A binder for this site had to cover a mixed surface, where greasy side chains on a helix and neighbouring strands lay among charged and polar groups that are costly to bury without a partner. The target was a DUF3757 domain-containing protein from Pseudomonas, and the starting design was a helical minibinder of 68 residues. Nothing was measured in the lab: structures were predicted, and each effect was called from a computed score for the interface.

Target sequence: MRKGSIGLVSAISLILSFSASAGPSWISLDETKDGLKWEAKPGSFEFSTNRNKVSVAVIAGRVVNSKTSDIALYKWYVSAADCSKKMGKLVSLGVDGEYQFDNDFMYGSGSVASSVAEFICAVADNNIKKAEGKSL

Starting binder: QEEEEEEEEFRSLAEEFRRAVRASGSPRARSLLASFRSFLEFREELPGLAYEFLVRFLRRLLRKARAA

Here is the predicted structure of the unmutated complex.
Amino acid sequence: MRKGSIGLVSAISLILSFSASAGPSWISLDETKDGLKWEAKPGSFEFSTNRNKVSVAVIAGRVVNSKTSDIALYKWYVSAADCSKKMGKLVSLGVDGEYQFDNDFMYGSGSVASSVAEFICAVADNNIKKAEGKSL
Amino acid sequence: QEEEEEEEEFRSLAEEFRRAVRASGSPRARSLLASFRSFLEFREELPGLAYEFLVRFLRRLLRKARAA
């Protein structure tokens, strides 16, 4: 009866663990008092046009009910004009692109829709500036 | 000029936010801190986000941390 080897590999797992936990899956933008958490997906921003040929800024999002753990997936958009006016509609589409609902927003109002729209428009402005800097 | 002033305000608010989270110690306040850290990691990929937006975002978090 020969005893096997004793604990020699603890160091290997530490190195790999540091690399695996670097980035966030979702960014929390706001939460209602009843626990609905509105979150955006990193890297999902895009410019597009809607069916009326209006320029829009789009991001993938979700709403998480913290009480039930239910999750609803959306694409959210704000028109370029509404970003410029700092007020208008935050439009929620299903993942298939079908209209679901919209909410009025106004910068500074403190509503969840305003928090989401302000984020979308801030990312849009950043991406416009980045594109202009690359037009050498 | 305004961008430089807003950057200073953001740093001041971030310090105040960290203090509010430590003072509360609640699970809610810790969750808000985790959300802020995740946002900062994301922001590294968008360094041109205007400080005006960042200040408003952080003021919302601070209000929630003080209520927690």

In the starting model, binder residues F42, L49 and F53 lay against a largely nonpolar patch formed by the target's I27, P42, F119, A122 and V123. Around it, the binder's R28, R56 and K64 formed salt bridges with the target's E31, E118 and D30, respectively. Each variant was made from the parent sequence, meaning the best design up to that point, and compared with it. All swaps were in the binder.

## Variant 1: E41->M

E41->M was predicted to be damaging. E41, in the binder's second helix, had only grazed the target's P24, and with methionine there the complex could no longer be placed reliably. So slight a contact did not explain the loss, and the swap was dropped.

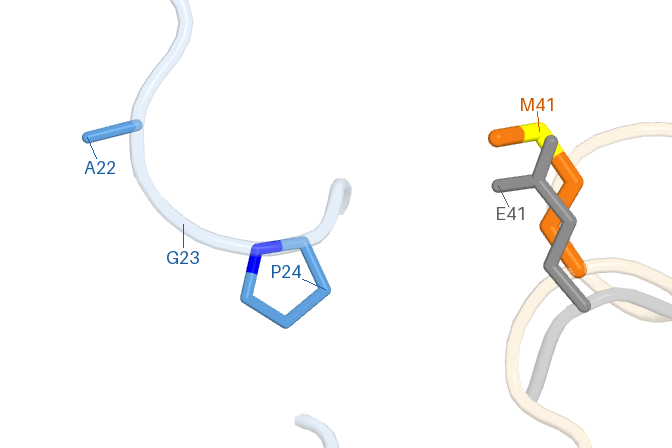
E41->M near target A22, G23 and P24, with the old side chain gray, the new one orange and target residues blue. These views use one predicted model apiece and draw its polar contacts as dashes; the text goes by what most predictions agree on, which may be fewer bonds.

## Variant 2: R28->Y

R28->Y greatly improved predicted binding. The arginine, in the second helix, had formed a salt bridge with target E31. Tyrosine instead hydrogen-bonded to the backbone of E31 and lay along target E31, T32 and K33. Binder S31 and S35 also gained hydrogen bonds to E31, while binder L46 lost contact with target V123. A ring that both covered this stretch and bonded to its backbone was probably worth more than an exposed charge pair. This variant became the parent sequence.

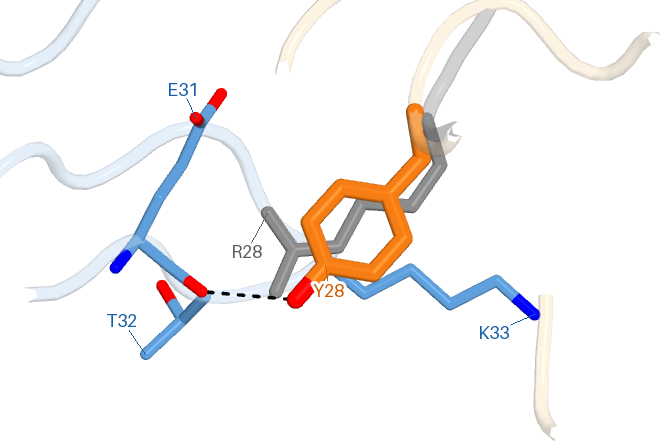
R28->Y beside target E31, T32 and K33, with the old binder laid onto the new pose.

## Variant 3: F39->L

F39->L was inferior by the score. The phenylalanine, in the second helix, had rested against target I27, whereas leucine kept no lasting contact with the target. Binder S35 lost its hydrogen bond to target E31, and new contacts from binder E41 and L46 to target P24 and N126 did not compensate. The smaller side chain may have supported this part of the helix less well. F39 was kept.

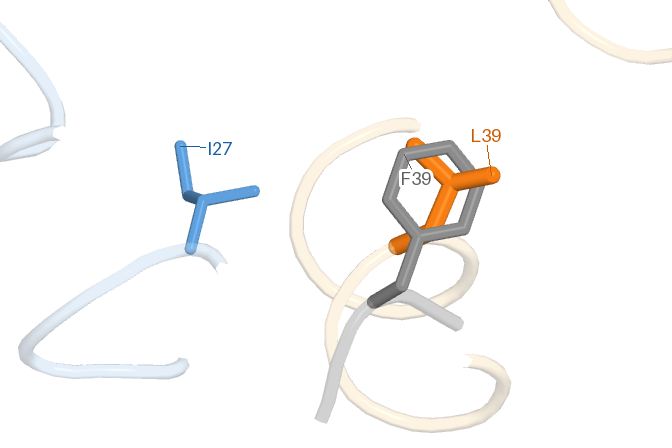
F39->L next to target I27.

## Variant 4: L32->E + R63->F

L32->E + R63->F sharply reduced predicted binding. L32, in the second helix, had lain against target E31, while R63, in the third, had no regular partner. The variant had no dependable docking arrangement. Putting a carboxylate beside the target's glutamate could have caused repulsion, but the swaps were not tested separately. Neither was retained.

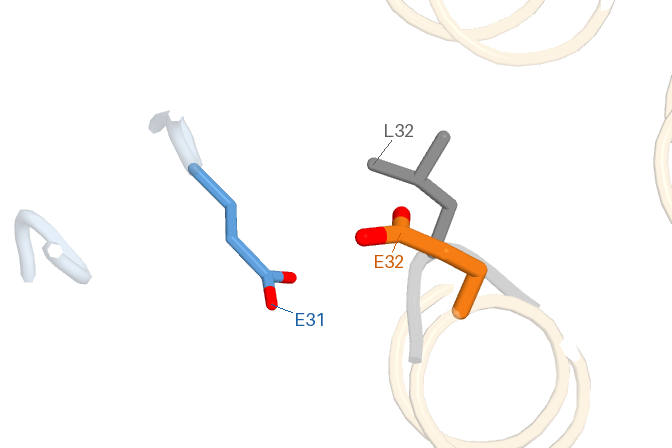
L32->E near target E31, with the variant laid onto the earlier design's pose.

## Variant 5: F53->L

F53->L was predicted to be highly damaging. Leucine at this third-helix position touched the same target residues as phenylalanine had: E118, F119 and A122. However, the binder shifted, and its F57 came away from target L29. The broad aromatic ring probably set the spacing against the target helix in a way that a smaller, branched side chain could not. The parent sequence stayed as it was.

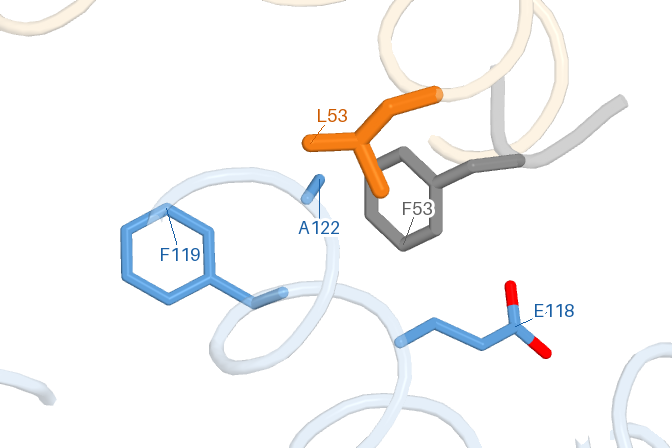
F53->L against target E118, F119 and A122.

## Variant 6: L32->I + F42->Y

L32->I + F42->Y was far inferior by the score. In the parent sequence, these second-helix residues had contacted target E31 and I27, respectively, but the variant could not be docked with confidence. Isoleucine favors helices less than leucine does, and tyrosine brings a hydroxyl that may have found no partner in nonpolar surroundings. Either could have been responsible, and both were discarded.

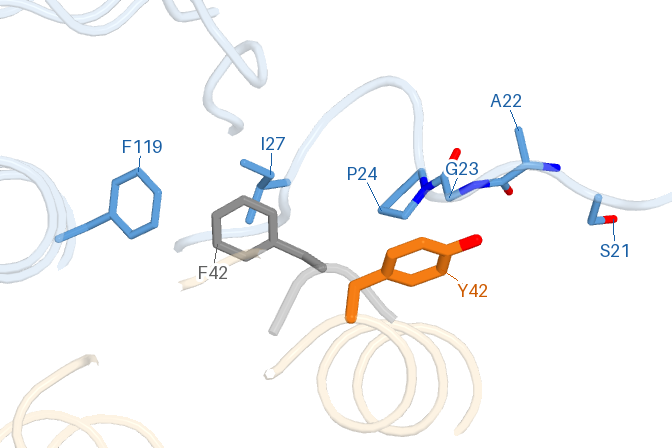
F42->Y near target P24, I27 and F119, with the variant laid onto the earlier design's pose.

## Variant 7: E41->L + R56->K

With E41->L + R56->K, predicted binding was greatly reduced. E41 had only brushed target P24, but R56, in the third helix, had leaned on target Y107 and formed a salt bridge with target E118. The variant's placement was uncertain. Lysine keeps the charge but lacks arginine's flat guanidinium group, which suits both an aromatic ring and a carboxylate. Since a nonpolar residue at 41 had already done harm alone, the loss could not be pinned on lysine. Neither swap was kept.

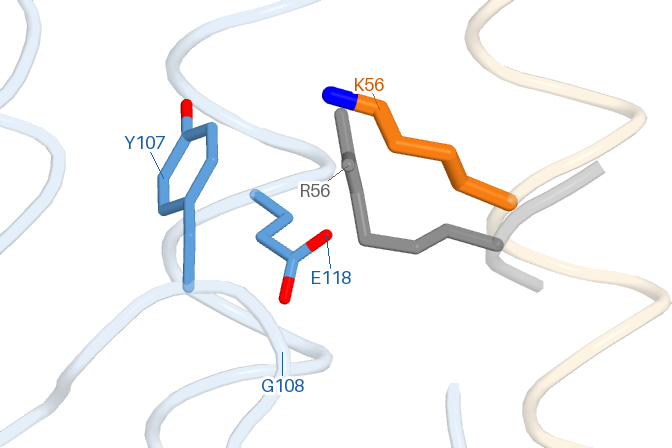
R56->K near target Y107, G108 and E118.

## Variant 8: G48->A

G48->A was predicted to be damaging. The glycine, in the loop between the second and third helices, had made glancing contact with target N126 and K129, and alanine retained only that with N126. Glycine allows backbone angles that other residues resist, so the added methyl may have strained the turn. G48 stayed.

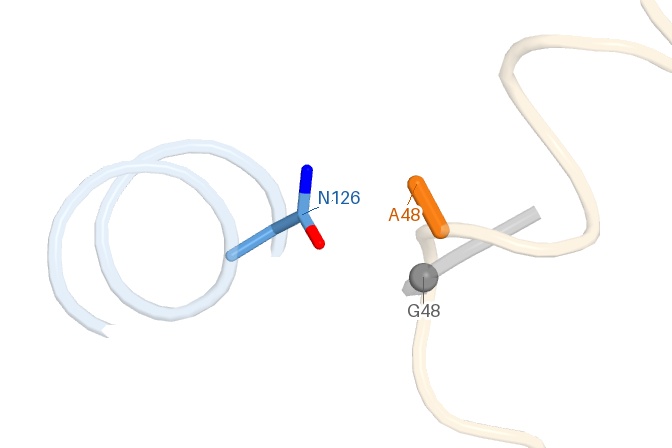
G48->A beside target N126.

## Variant 9: S38->P + R60->Q

S38->P + R60->Q was far inferior by the score. Proline gave up serine's faint contact with target P24. In the third helix, glutamine preserved the hydrogen bond that R60 had made to target S115, but not its close packing there. Binder F42 also left target I27, and binder K64 lost its bond to the backbone of target E31. Proline could have distorted the second helix, and glutamine removed a positive charge, so the cause remained unresolved. Both swaps were dropped.

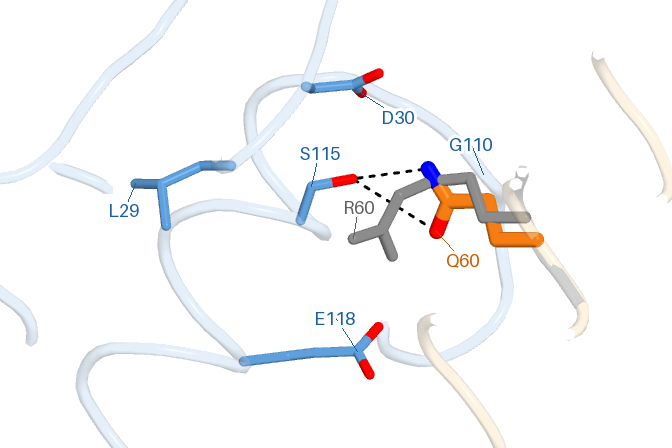
R60->Q among target L29, D30, G110, S115 and E118.

## Variant 10: L46->Q

L46->Q was predicted to be strongly advantageous. In the parent sequence this loop leucine had no consistent target contact, whereas glutamine hydrogen-bonded to target N126 and K130. An amide can both donate and accept hydrogen bonds, which likely suited this polar end of the target helix. The backbone of binder G48 also bonded to target K129, and binder S38 bonded to the backbone of target W26. Binder F42 replaced L49 against target V123. The variant became the parent sequence, now carrying Y28 and Q46.

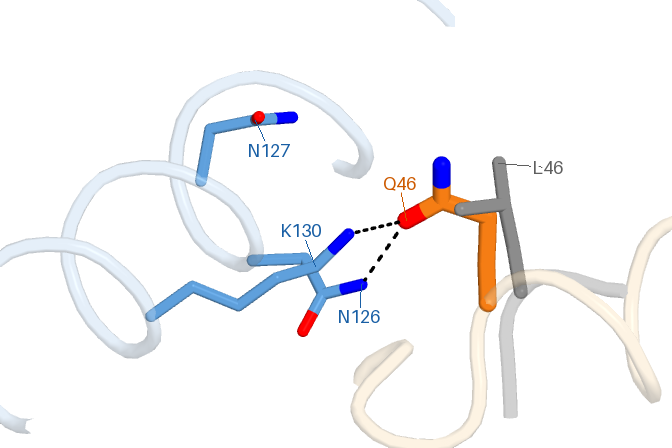
L46->Q beside target N126, N127 and K130.

## Variant 11: F39->L

F39->L, made this time in the Q46 background, greatly reduced predicted binding. Neither side chain held a lasting contact with the target here. Binder S38 moved against target I27 and S28, while binder L32 and S35 lost their contacts with target E31. The S35 bond had also gone in variant 3, suggesting that phenylalanine helped position the second helix even when it did not touch the target. F39 was again kept.

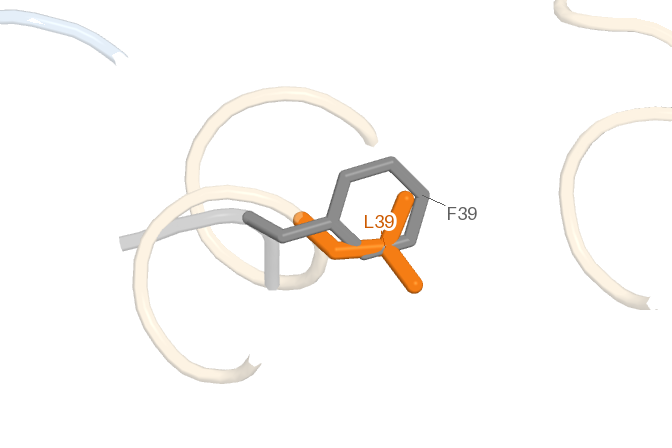
F39->L, with no target residue close enough to be drawn.

## Variant 12: R60->S

R60->S was predicted to be very damaging. In this parent sequence, R60 had formed a salt bridge with target D30, hydrogen-bonded to the backbone of target L29, and both bonded to and lain against target S115. Serine kept none of this, and binder K64 lost its bond to the backbone of target E31. Serine apparently lacked the reach and charge to link the target's strand and helix, and it was not adopted.

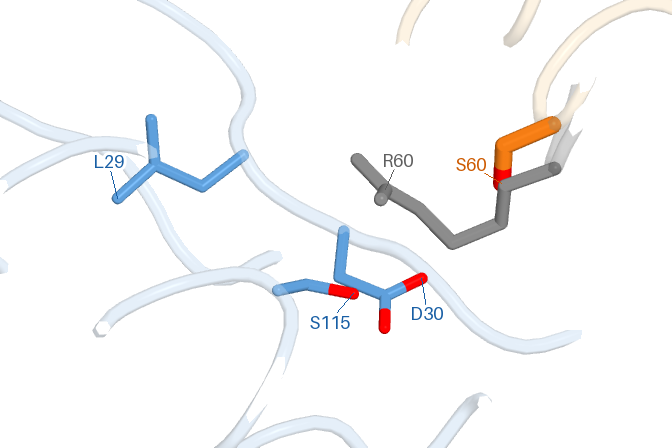
R60->S near target L29, D30 and S115.

## Variant 13: L49->F + A68->L

L49->F + A68->L was much inferior by the score. The loop residue L49 had sat against target A122, and the C-terminal A68 had just skimmed target K33. With both enlarged, no trustworthy complex emerged. Phenylalanine may have been too bulky for the close fit against A122, although its effect was not isolated. Neither swap went forward.

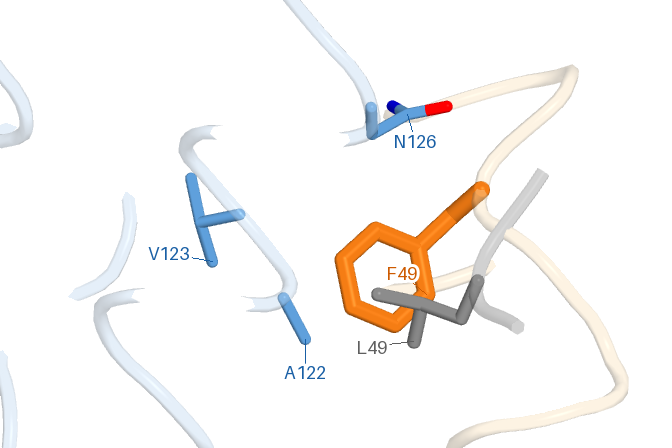
L49->F near target A122, V123 and N126.

## Variant 14: R60->M

R60->M reduced predicted binding by a wide margin. Arginine had tied together target L29, D30 and S115, and with methionine the binder's position became uncertain. Methionine is long but uncharged, and its side chain cannot donate hydrogen bonds. Together with the serine result, this suggested that the site needed arginine's polar tip as well as its length. R60 remained.

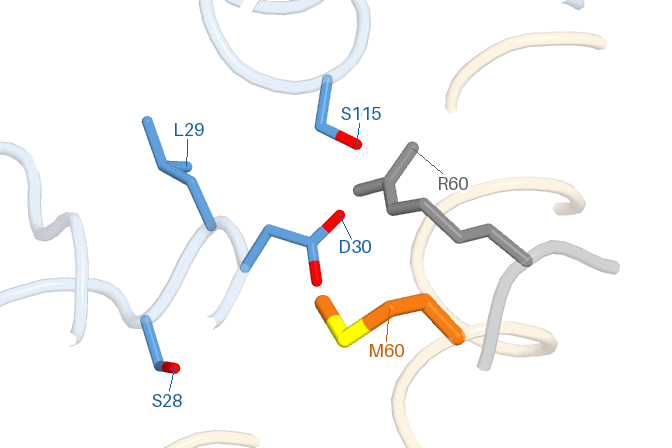
R60->M near target S28, L29, D30 and S115.

## Variant 15: Q46->V

Q46->V was predicted to be severely damaging. Valine lost glutamine's hydrogen bonds to target N126 and K130 and only grazed N126. The other contacts that had arrived with Q46, from binder S38, F42 and G48, also disappeared. Binder F39 gained contact with target I27 and F119, and L49 with target V123, but these did not make up the difference. Like the original leucine, valine offered no polar group, which supported the idea that hydrogen bonding mattered here. Q46 was kept.

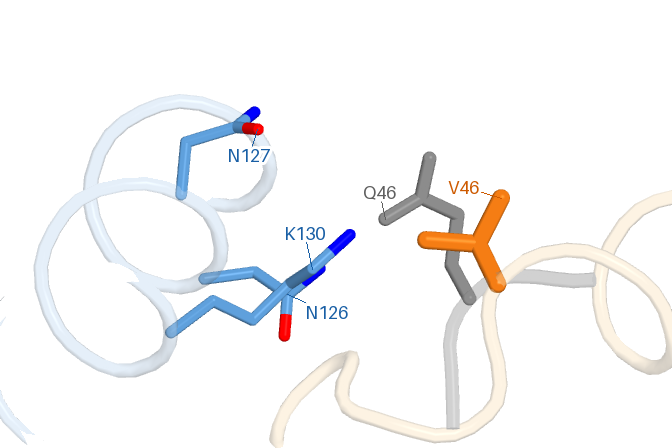
Q46->V beside target N126, N127 and K130.

## Variant 16: E8->R + S26->T

E8->R + S26->T was tolerated, with predicted binding essentially unchanged. Position 8, in the first helix, and position 26, in the following loop, made no sustained target contact before or after. That probably explained why even a charge reversal passed unnoticed. The swaps were not carried forward.

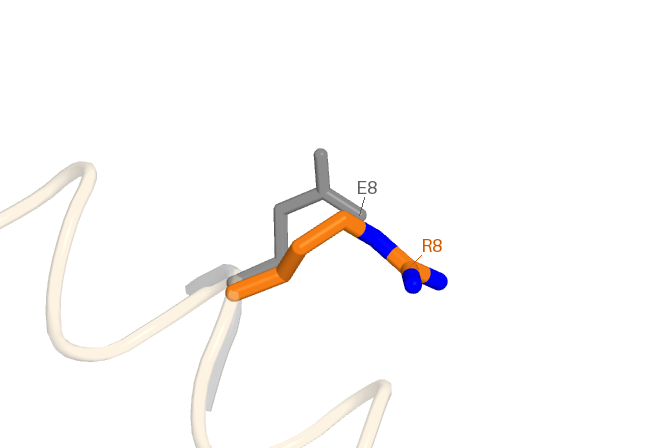
E8->R, with no target residue near enough to be drawn.

## Variant 17: S38->I + F53->Y

S38->I + F53->Y was superior by the score. Isoleucine traded serine's hydrogen bond to the backbone of target W26 for nonpolar contact with target P24 and I27. Tyrosine kept an aromatic ring against target E118, F119 and A122. Elsewhere, binder S31 bonded to target K37, binder F42 exchanged target V123 for P42, and binder L49 regained V123, while binder S35 lost a bond to target S28. Better coverage of the greasy patch was a plausible reason, but neither swap could be credited alone. Both entered the parent sequence.

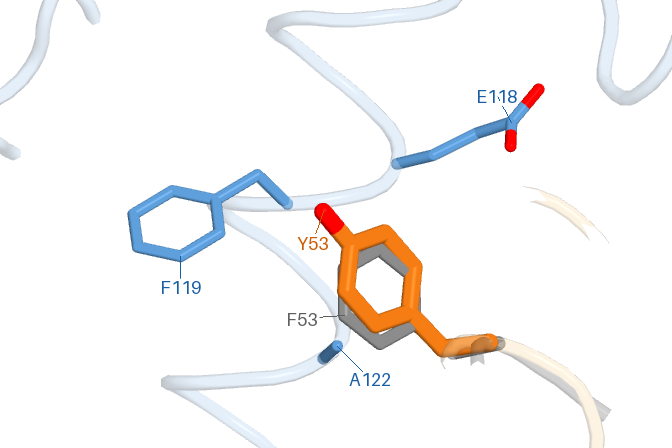
F53->Y against target E118, F119 and A122.

## Variant 18: R30->A

R30->A greatly reduced predicted binding. Neither arginine nor alanine at this second-helix position had a persistent target contact, and the only change seen was that binder I38 slid from target P24 to S25. The contacts did not account for so large a loss. R30 was kept.

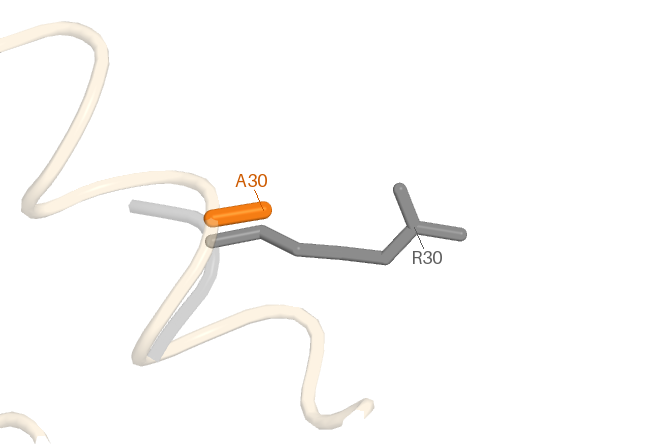
R30->A, with no target residue within drawing range.

## The resulting design

The best design overall was variant 17, which carried R28->Y + S38->I + L46->Q + F53->Y. It was far superior to the start by the score, and its interface was predicted with confidence.

Final binder: QEEEEEEEEFRSLAEEFRRAVRASGSPYARSLLASFRIFLEFREEQPGLAYEYLVRFLRRLLRKARAA

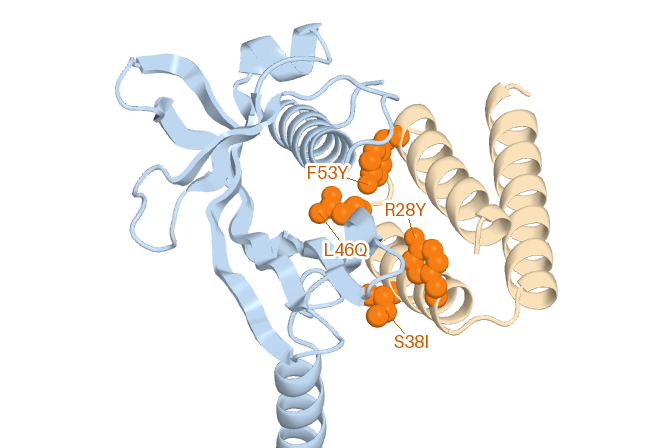
The final complex, with the target pale blue, the binder pale orange and the side chains that differ from the start as orange spheres.

## What the predictions favored

At the centre, the predictions favored nonpolar and aromatic side chains: binder I38, F39 and F42 around target P24, I27, P42 and F119, L49 against target A122 and V123, and an aromatic ring at 53 against target E118, F119 and A122.

At the edges, they favored well-matched polar groups. Tyrosine at binder position 28 covered target E31 to K33, with binder S31 and S35 also bonding to E31. Glutamine at 46 met target N126 and K130, while the backbone of binder G48 reached target K129. Arginine was preferred at 60, near target S115 and D30. Binder R56 and K64 kept their salt bridges to target E118 and D30, though neither was tested alone.

The swaps to avoid, by these predictions, were leucine for the rings at 39 or 53, aliphatic residues at 46, serine or methionine at 60, alanine at 48 and methionine at 41. Swaps at 32, 42, 49 and 56, and proline at 38, fared poorly only in pairs and so were less certain warnings. The results at 30 and 39 showed that a side chain could matter to predicted binding without touching the target.